User: The target is a DUF4440 domain-containing protein from Flavobacteriaceae.

Target sequence: MKTLFLSVLAGLLLVSCTNKQTTEQRKQEETNLMETSRKWSKAFSTEKYFSFIGEDGIMMAPDQPLLQGHEKIRNVLEQFQSLPGFNVTWEPQEVFVSNSGDLGYTIDKMLVNFDDTDGNTVNQFEKVVSIWKKDKNGEWKMAVDIWNADPTLTSINK

Starting minibinder: VEELKSYLKILKEKGVRPSMFEVMLIYAGVIKYIKENPELSEEAKELIEEIKELIKEIIKEKQAQ

Computed backbone of the complex, before any changes:
């Protein structure tokens, strides 16, 4: 009687501790994913930029065939690097991480700018959804990225 | 150049305006063409003006929203 009661109580305590730790881990993973998105933005125009993209990562640009994998993404980025004044920066606004802690999304404000043929700066604001998956090493990698213009945006700040 | 020009012509015929992303790809293509052909052709000049007009139209549409 006494031994059985202690065994049941120990089992209930383990379940309770496991649930609390899972909740704290999810909040930490949301913080980590937000920071990962910010680091990715800072890595733009560098080789490190590709380390944030899954090997089979997908980019869905407006009115374009989908781009899958580093080679196809690099091809387009290199073309854009030839534009005078070309730069991209973004700021994540929202984040979600699944209960399993290995899948999440960010919603960002993105600014793309370049100089037009007269040398005037063009500023294009986009809304972005990025889907993220953890790789085998526990690192967040972009799995799917989709964006389109948002004419109401005037900055990427919150 | 001839491929880009034909593409823009088809879009005009269908009444479809390219996205800013597409305009950027076309612009990058024209820059590459000019670098590979030191003498700027009349076709490249026409594409430069088309890019300029497309950018203006996209910005104008954004402001109307």
């Amino acid at each position: 009687m006494k031994t059985l009661f202690l065994s049941v109580l120990a089992g209930l305590l383990l379940v309770s501790c496991t649930n609390k730790q899972t909740t704290e881990q999810r909040k930490q993973e949301e913080t980590n994913l937000m920071e990962t998105s910010r680091k990715w933005s800072k890595a733009f125009s560098t080789e490190k930029y590709f380390s944030f993209i899954g090997e089979d990562g997908i980019m869905m640009a407006p009115d374009q065939p989908l781009l899958q994998g580093h080679e196809k993404i690099r091809n387009v980025l290199e073309q854009f690097q030839s534009l005078p004044g070309f730069n991209v920066t973004w700021e994540p606004q929202e984040v979600f991480v699944s209960n399993s802690g290995d899948l999440g999304y960010t919603i960002d404000k993105m600014l793309v700018n370049f100089d037009d043929t007269d040398g005037n700066t063009v500023n294009q604001f986009e809304k972005v959804v990025s889907i993220w998956k953890k790789d085998k090493n526990g690192e967040w990698k972009m799995a799917v990225d989709i964006w389109n213009a948002d004419p109401t945006l005037t900055s990427i700040n919150k | 150049v001839e491929e880009l020009k034909s593409y823009l012509k088809i879009l005009k015929e269908k009444g479809v305006r390219p996205s800013m992303f597409e305009v950027m790809l076309i612009y990058a293509g024209v820059i590459k063409y000019i670098k590979e052909n030191p003498e700027l052709s009349e076709e490249a000049k026409e594409l430069i003006e088309e890019i300029k007009e497309l950018i203006k139209e996209i910005i104008k549409e954004k402001q109307a929203q």

Reply: All structures and outcomes here are computational predictions, not experimental measurements.

User: What happens with glutamate in place of the binder's Leu25, and valine in place of both Ile55 and Ile59?

Reply: On the target, Leu25 touches Phe80, Ile55 meets Phe114, Asp116 and Val122, and Ile59 grazes Val122. The variant is predicted to be neutral, so the start remains the working design. Glu25 still reaches target Phe80, while closer packing by Val59 may offset what Val55 loses.

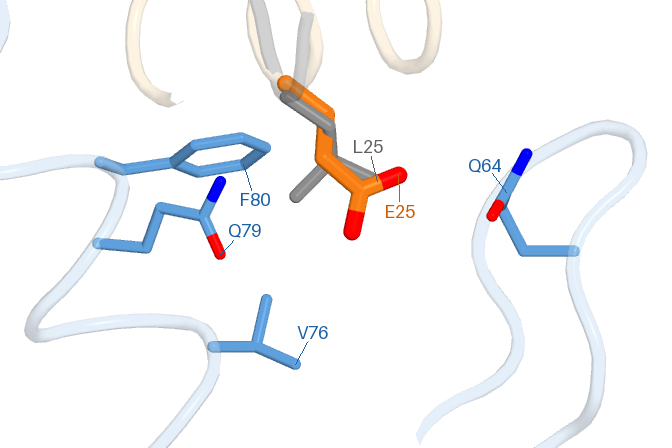
Glutamate (orange) in place of Leu25 (gray), with target Gln79 and Phe80 (blue). Each close-up shows one of several predicted models, with close polar atoms joined by dashes; some don't hold up in repeat predictions, and the text doesn't count them.

User: And methionine in place of Glu22, with lysine in place of Tyr27?

Reply: Glu22 grazes target Gln64. Tyr27 lies against target Leu83, Pro84, Phe114 and Thr117 and hydrogen-bonds to the Asp115 and Asp116 backbone. The pair is predicted to be helpful and is kept. Lys27 retains only target Leu83 and Phe114, but binder Ser19 gains hydrogen bonds to target Asp63, which may compensate.

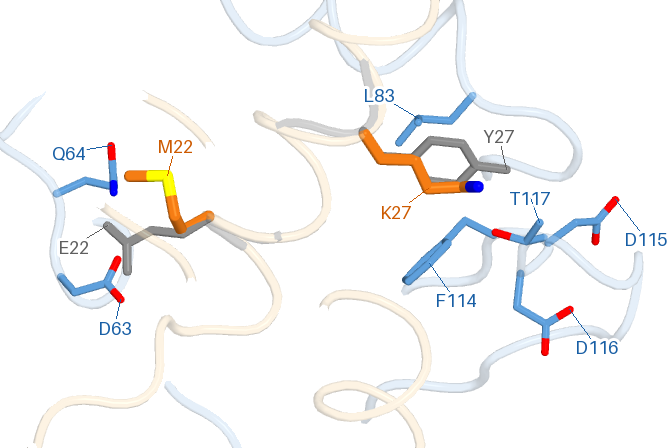
Lysine in place of Tyr27 and methionine in place of Glu22, with target Asp63, Leu83 and Phe114.

User: What about threonine in place of Ile10, tyrosine in place of Lys27 and alanine in place of Ile51?

Reply: Neither isoleucine has a steady partner across the interface; Lys27 touches target Leu83 and Phe114. This variant is predicted to stabilize the complex and becomes the working design. Tyr27 recovers its broad packing and backbone hydrogen bonds, a plausible cause, though Thr10 and Ala51 could contribute indirectly.

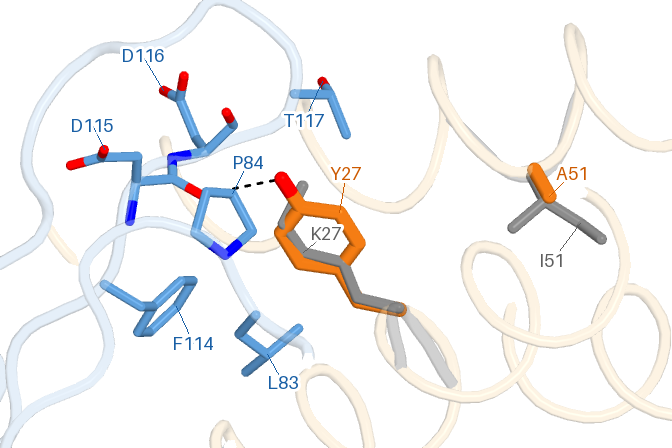
Tyrosine in place of Lys27 and alanine in place of Ile51, with target Leu83, Asp115 and Asp116.

User: Phenylalanine in place of Met24, and serine in place of Lys52?

Reply: Met24 nestles among target Phe80, Leu83, Phe86, Val112 and Phe114; Lys52 touches target Thr117. The pair is predicted to be strongly deleterious and is dropped. No reliable binding arrangement emerges. Perhaps a rigid ring cannot fit where flexible methionine does.

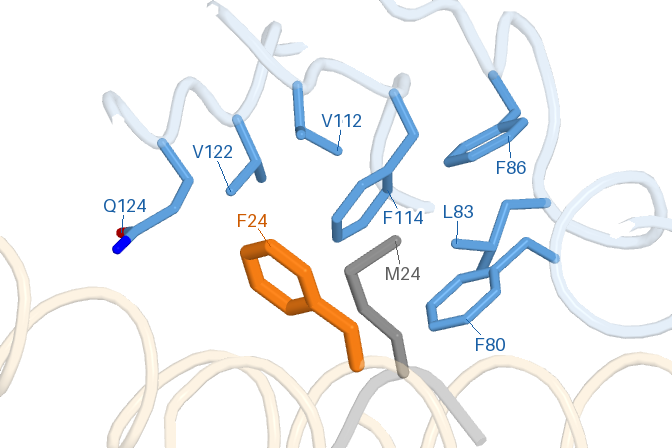
Phenylalanine in place of Met24, with target Phe80, Phe86 and Phe114.

User: Arginine in place of Tyr27, and methionine in place of Ile31?

Reply: Tyr27 spans the target's Leu83 and Asp116 regions; Ile31 touches target Ser82 and Leu83. These edits are predicted to be harmful and are discarded. Arg27 loses some packing and the hydrogen bond to target Asp116, while Met31 shifts to target Pro84. Reduced nonpolar contact is a likely cost.

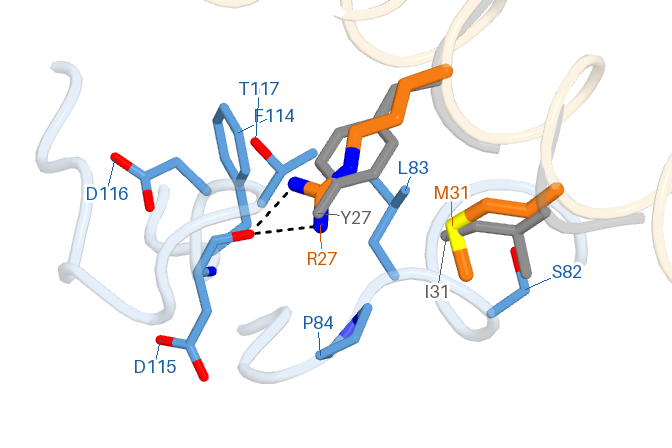
Arginine in place of Tyr27 and methionine in place of Ile31, with target Leu83, Pro84 and Asp116.

User: Methionine in place of Ala28, and tyrosine in place of Ile55?

Reply: Ala28 sits against target Gln79 and Leu83, and Ile55 against target Thr117. The variant is predicted to destabilize the complex severely and is rejected. Its placement is too uncertain to assign contacts, but either larger side chain might crowd the interface.

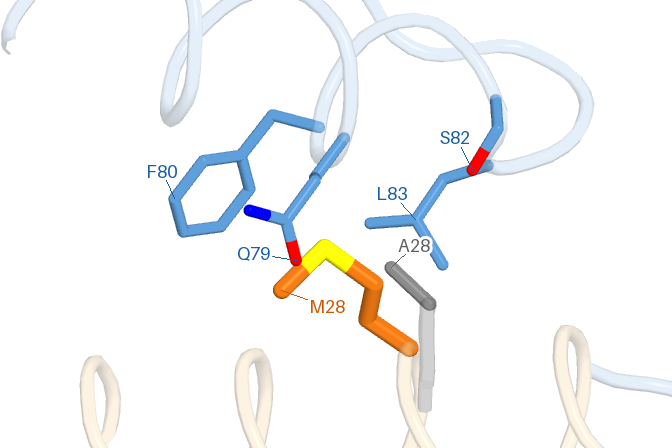
Methionine in place of Ala28, with target Gln79 and Leu83.

User: How about alanine in place of Pro18, and glutamate in place of both Met22 and Lys45?

Reply: Pro18, in a loop, grazes target Asp63; Met22 grazes target Asp63 and Gln64; Lys45 has no lasting contact. Together the edits are predicted to be beneficial, and they enter the working design. Of the new residues, only Glu22 brushes the target, and binder Ser19 switches its hydrogen bonding from target Asp63 to the Pro62 backbone. These contacts do not clearly explain the gain.

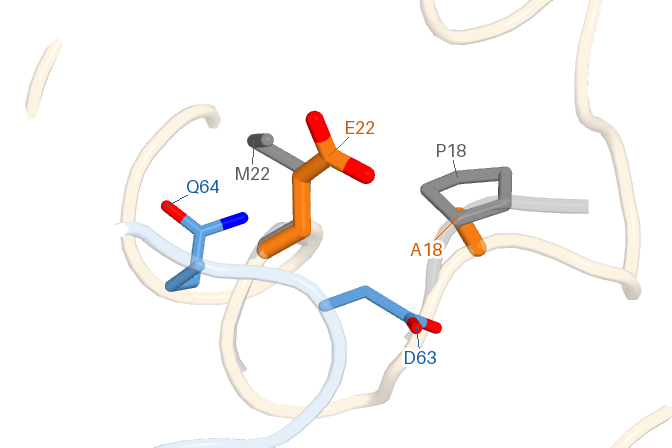
Glutamate in place of Met22 and alanine in place of Pro18, with target Asp63 and Gln64.

User: Lysine in place of Glu50, and tyrosine in place of Lys52?

Reply: In the third helix, Glu50 makes no steady target contact, while Lys52 touches target Thr117 and forms a backbone hydrogen bond with it. The pair is predicted to be harmless but is not adopted. Tyr52 keeps the packing without the bond, suggesting a tolerant position.

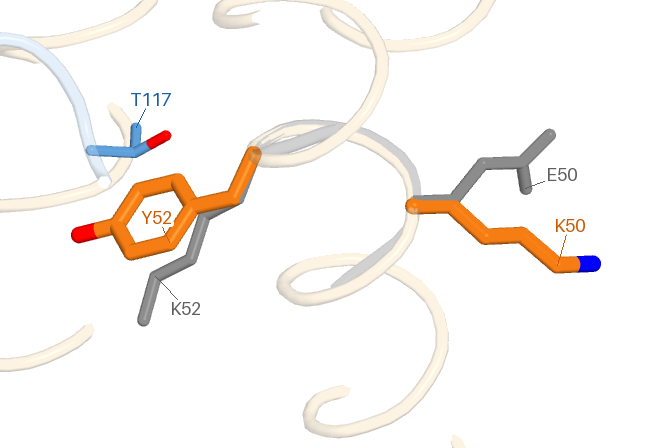
Tyrosine in place of Lys52 and lysine in place of Glu50, with target Thr117.

User: Those same edits, plus lysine in place of Val16?

Reply: Val16 is a loop residue with no regular target partner. Again the variant is predicted to be neutral, and the working design stands. Lys16 finds no partner either, and binder Ile55 leaves target Thr117 at no apparent cost.

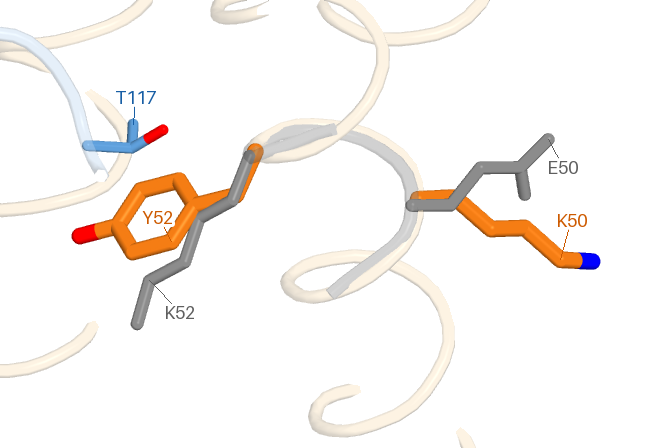
Tyrosine in place of Lys52 and lysine in place of Glu50 in this variant, with target Thr117.

User: Tyrosine in place of Ala28, and asparagine in place of the binder's Gln63?

Reply: Ala28 touches target Gln79 and Leu83; Gln63 touches target Val122. The pair is predicted to be deleterious and is left out. Tyr28 trades target Leu83 for Ser82, which binder Ile31 loses, and the shorter Asn63 hardly reaches the target. The ring may displace its neighbor.

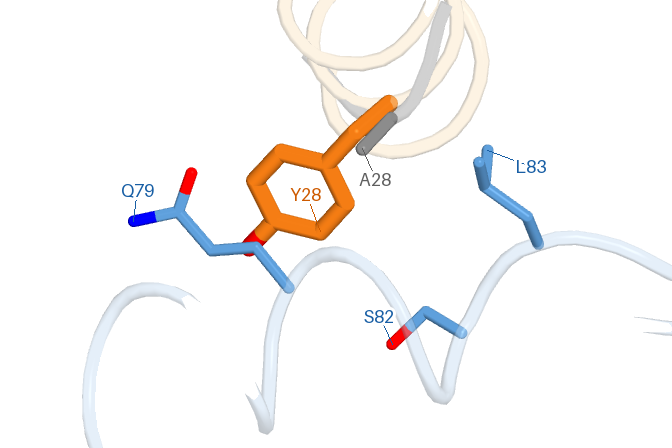
Tyrosine in place of Ala28, with target Gln79, Ser82 and Leu83.

User: Tyrosine in place of Met20, and phenylalanine in place of Gln63?

Reply: Met20 rests on target Phe114 and Gln124, and Gln63 on target Val122. This variant is predicted to be very harmful and is dropped. Tyr20 hydrogen-bonds to target Glu126 and Trp147 but leaves Phe114. Phe63 meets target Val122 and Gln124, while binder Ile31 and Ile59 lose some packing. The new polar bonds apparently cannot replace the lost hydrophobic fit.

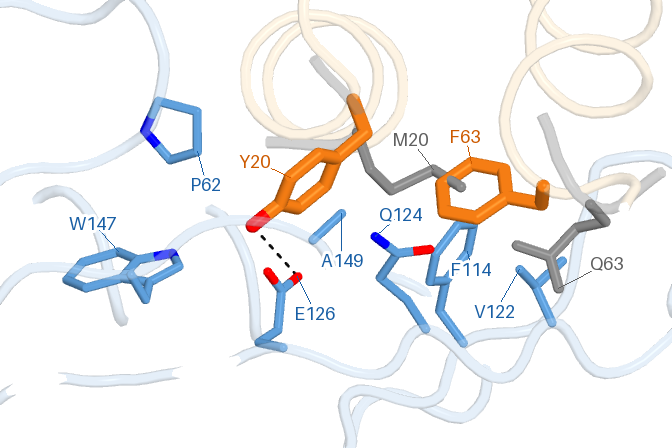
Tyrosine in place of Met20 and phenylalanine in place of Gln63, with target Phe114, Val122 and Glu126.

User: Proline in place of Ser19, and lysine in place of Glu45?

Reply: Ser19 hydrogen-bonds to the backbone of target Pro62; Glu45 has no steady target contact. The edits are predicted to be neutral and are not kept. Pro19 cannot donate that bond but lies against target Pro62 and Asp63. A new salt bridge from binder Lys14 to target Asp63 may help balance the loss.

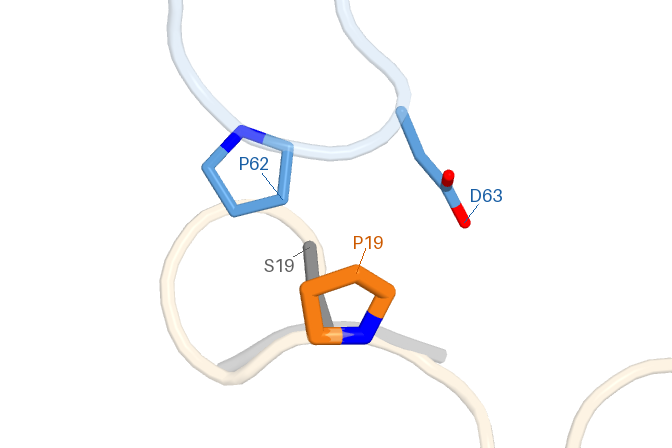
Proline in place of Ser19, with target Pro62 and Asp63.

User: Valine in place of Tyr27, aspartate in place of Ala28 and arginine in place of Lys56?

Reply: Tyr27 bonds to the target backbone and, like Ala28, covers target Leu83; Lys56 forms a salt bridge with target Asp118. The combination is predicted to destabilize the complex and is set aside. Arg56 keeps the bridge and Asp28 hydrogen-bonds to target Gln79, but Val27 lacks the backbone bonds. Binder positions 27, 28 and 31 all lose target Leu83, probably adding to the cost.

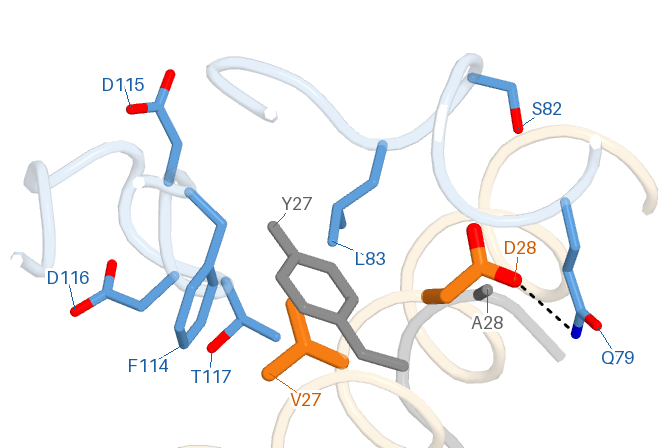
Valine in place of Tyr27 and aspartate in place of Ala28, with target Gln79, Leu83 and Asp116.

User: Tryptophan in place of Met24, isoleucine in place of Leu25 and leucine in place of Ile55?

Reply: Met24 fills the target's hydrophobic pocket, Leu25 touches target Phe80, and Ile55 target Thr117. The variant is predicted to be harmful, so the working design stays. Ile25 and Leu55 keep those partners, but Trp24 exchanges target Phe86 for Gln124, suggesting that the bulky ring sits less deeply.

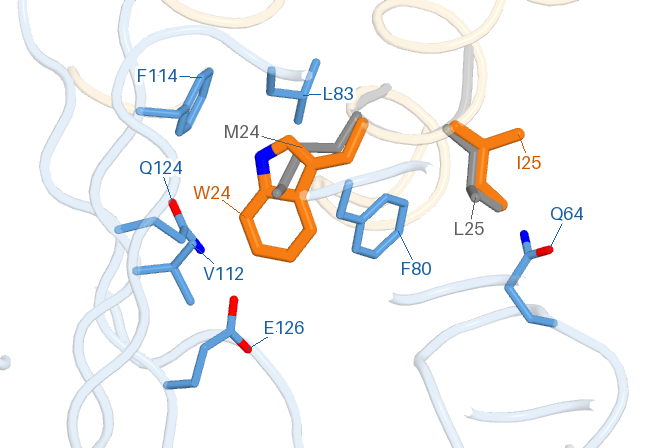
Tryptophan in place of Met24 and isoleucine in place of Leu25, with target Phe80, Phe114 and Gln124.

User: Arginine in place of Glu22, serine in place of Leu25 and glutamine in place of Ile59?

Reply: Glu22 grazes target Gln64, Leu25 covers target Phe80, and Ile59 meets target Phe114 and Val122. The set is predicted to be highly deleterious and is discarded. Arg22 forms a salt bridge with target Asp63 and Ser25 still touches Phe80, but Gln59 makes only glancing contact and binder Tyr27 loses target Phe114. Polar side chains probably cover this nonpolar surface poorly.

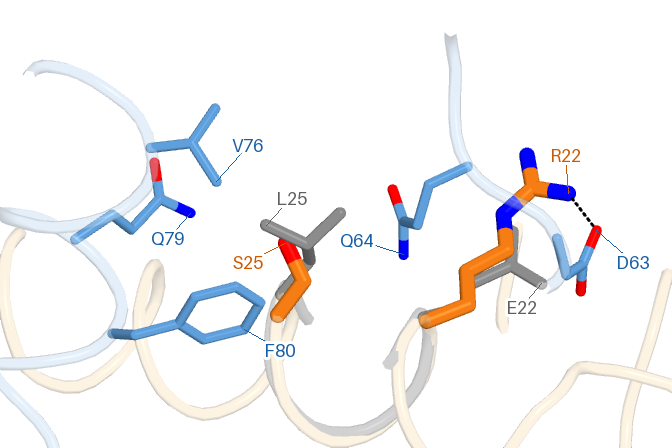
Serine in place of Leu25 and arginine in place of Glu22, with target Asp63 and Phe80.

User: Arginine in place of Phe21, and glutamine in place of both Met24 and Tyr27?

Reply: Phe21 contacts target Ala61, Gln64, Val76, Phe80 and Trp147, Met24 fills the pocket, and Tyr27 reaches the target backbone. These edits are predicted to destabilize the complex greatly and are rejected. Arg21 loses target Val76 and Trp147, Gln24 loses target Phe86 and Val112, and Gln27 loses target Pro84 and Phe114. Erosion of the interface's hydrophobic center is the likely cause.

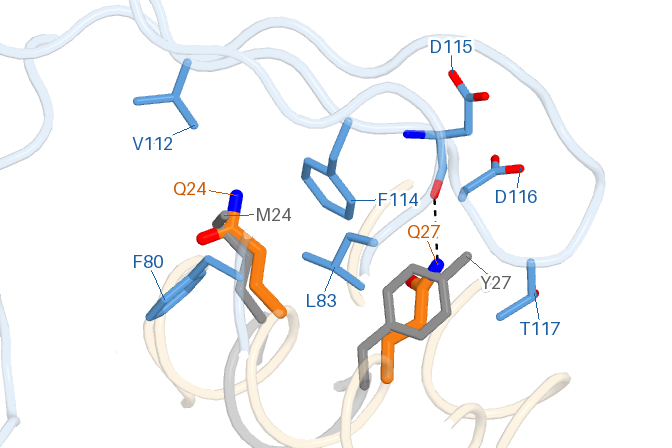
Glutamine in place of both Tyr27 and Met24, with target Phe80, Val112 and Phe114.

User: Lysine in place of Arg17, tyrosine in place of Lys52 and methionine in place of Leu54?

Reply: Arg17 brushes target Asp63, Lys52 holds target Thr117, and Leu54 has no persistent target contact. The variant is predicted to be harmless but is not carried forward. The new residues reproduce those contacts, which probably explains the similar result.

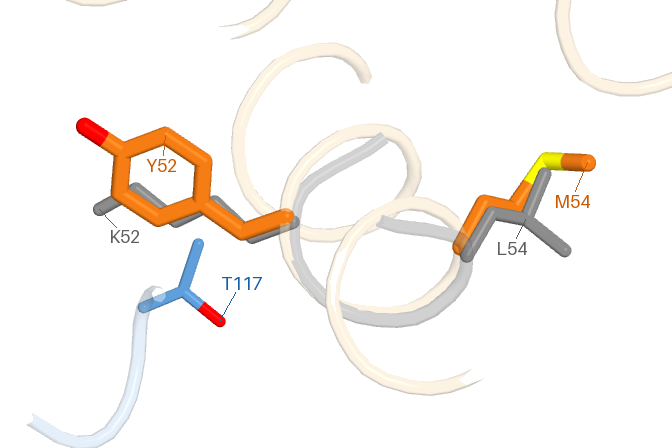
Tyrosine in place of Lys52 and methionine in place of Leu54, with target Thr117.

User: Which design is best overall?

Reply: It is the current working design: VEELKSYLKTLKEKGVRASMFEVMLIYAGVIKYIKENPELSEEAEELIEEAKELIKEIIKEKQAQ

It is predicted to be far better than the start, with a confidently modelled interface. It carries threonine in place of Ile10, alanine in place of both Pro18 and Ile51, and glutamate in place of Lys45. None steadily touches the target and none is tested alone, so direct contacts do not explain the gain.

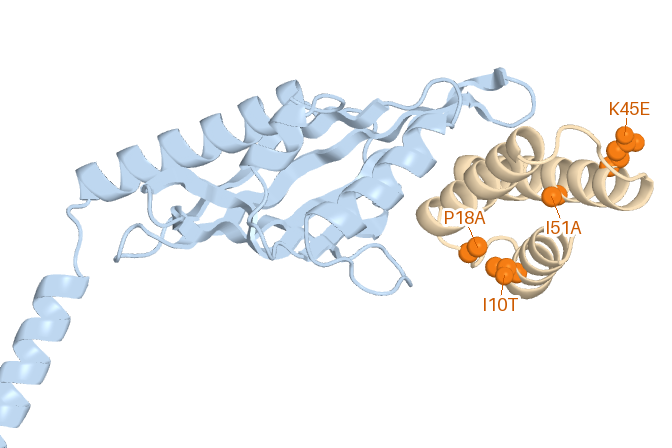
The final complex, with the target pale blue, the binder pale orange and side chains that differ from the start as orange spheres.

User: What does this target want from a binder?

Reply: The predictions favor a hydrophobic face on the binder's second helix. Aromatic Phe21 meets target Val76, Phe80 and Trp147, flexible Met24 reaches target Phe86 and Val112, and Met20 covers target Phe114. Tyr27 combines packing with bonds to the target's Asp115 and Asp116 backbone, although lysine there appears in one helpful variant. Small Ala28 and nonpolar Ile31 suit target Leu83.

In support, Leu25 covers target Phe80, Ile59 meets target Val122, and Lys56 pairs with target Asp118. Binder positions 16, 17, 19, 45, 50, 52 and 54 appear tolerant.

Because the edits come in groups, individual preferences are inferences. The predictions favor avoiding rings at binder positions 20 and 24, bulk or charge at 28, and new polar contacts made at the expense of hydrophobic packing.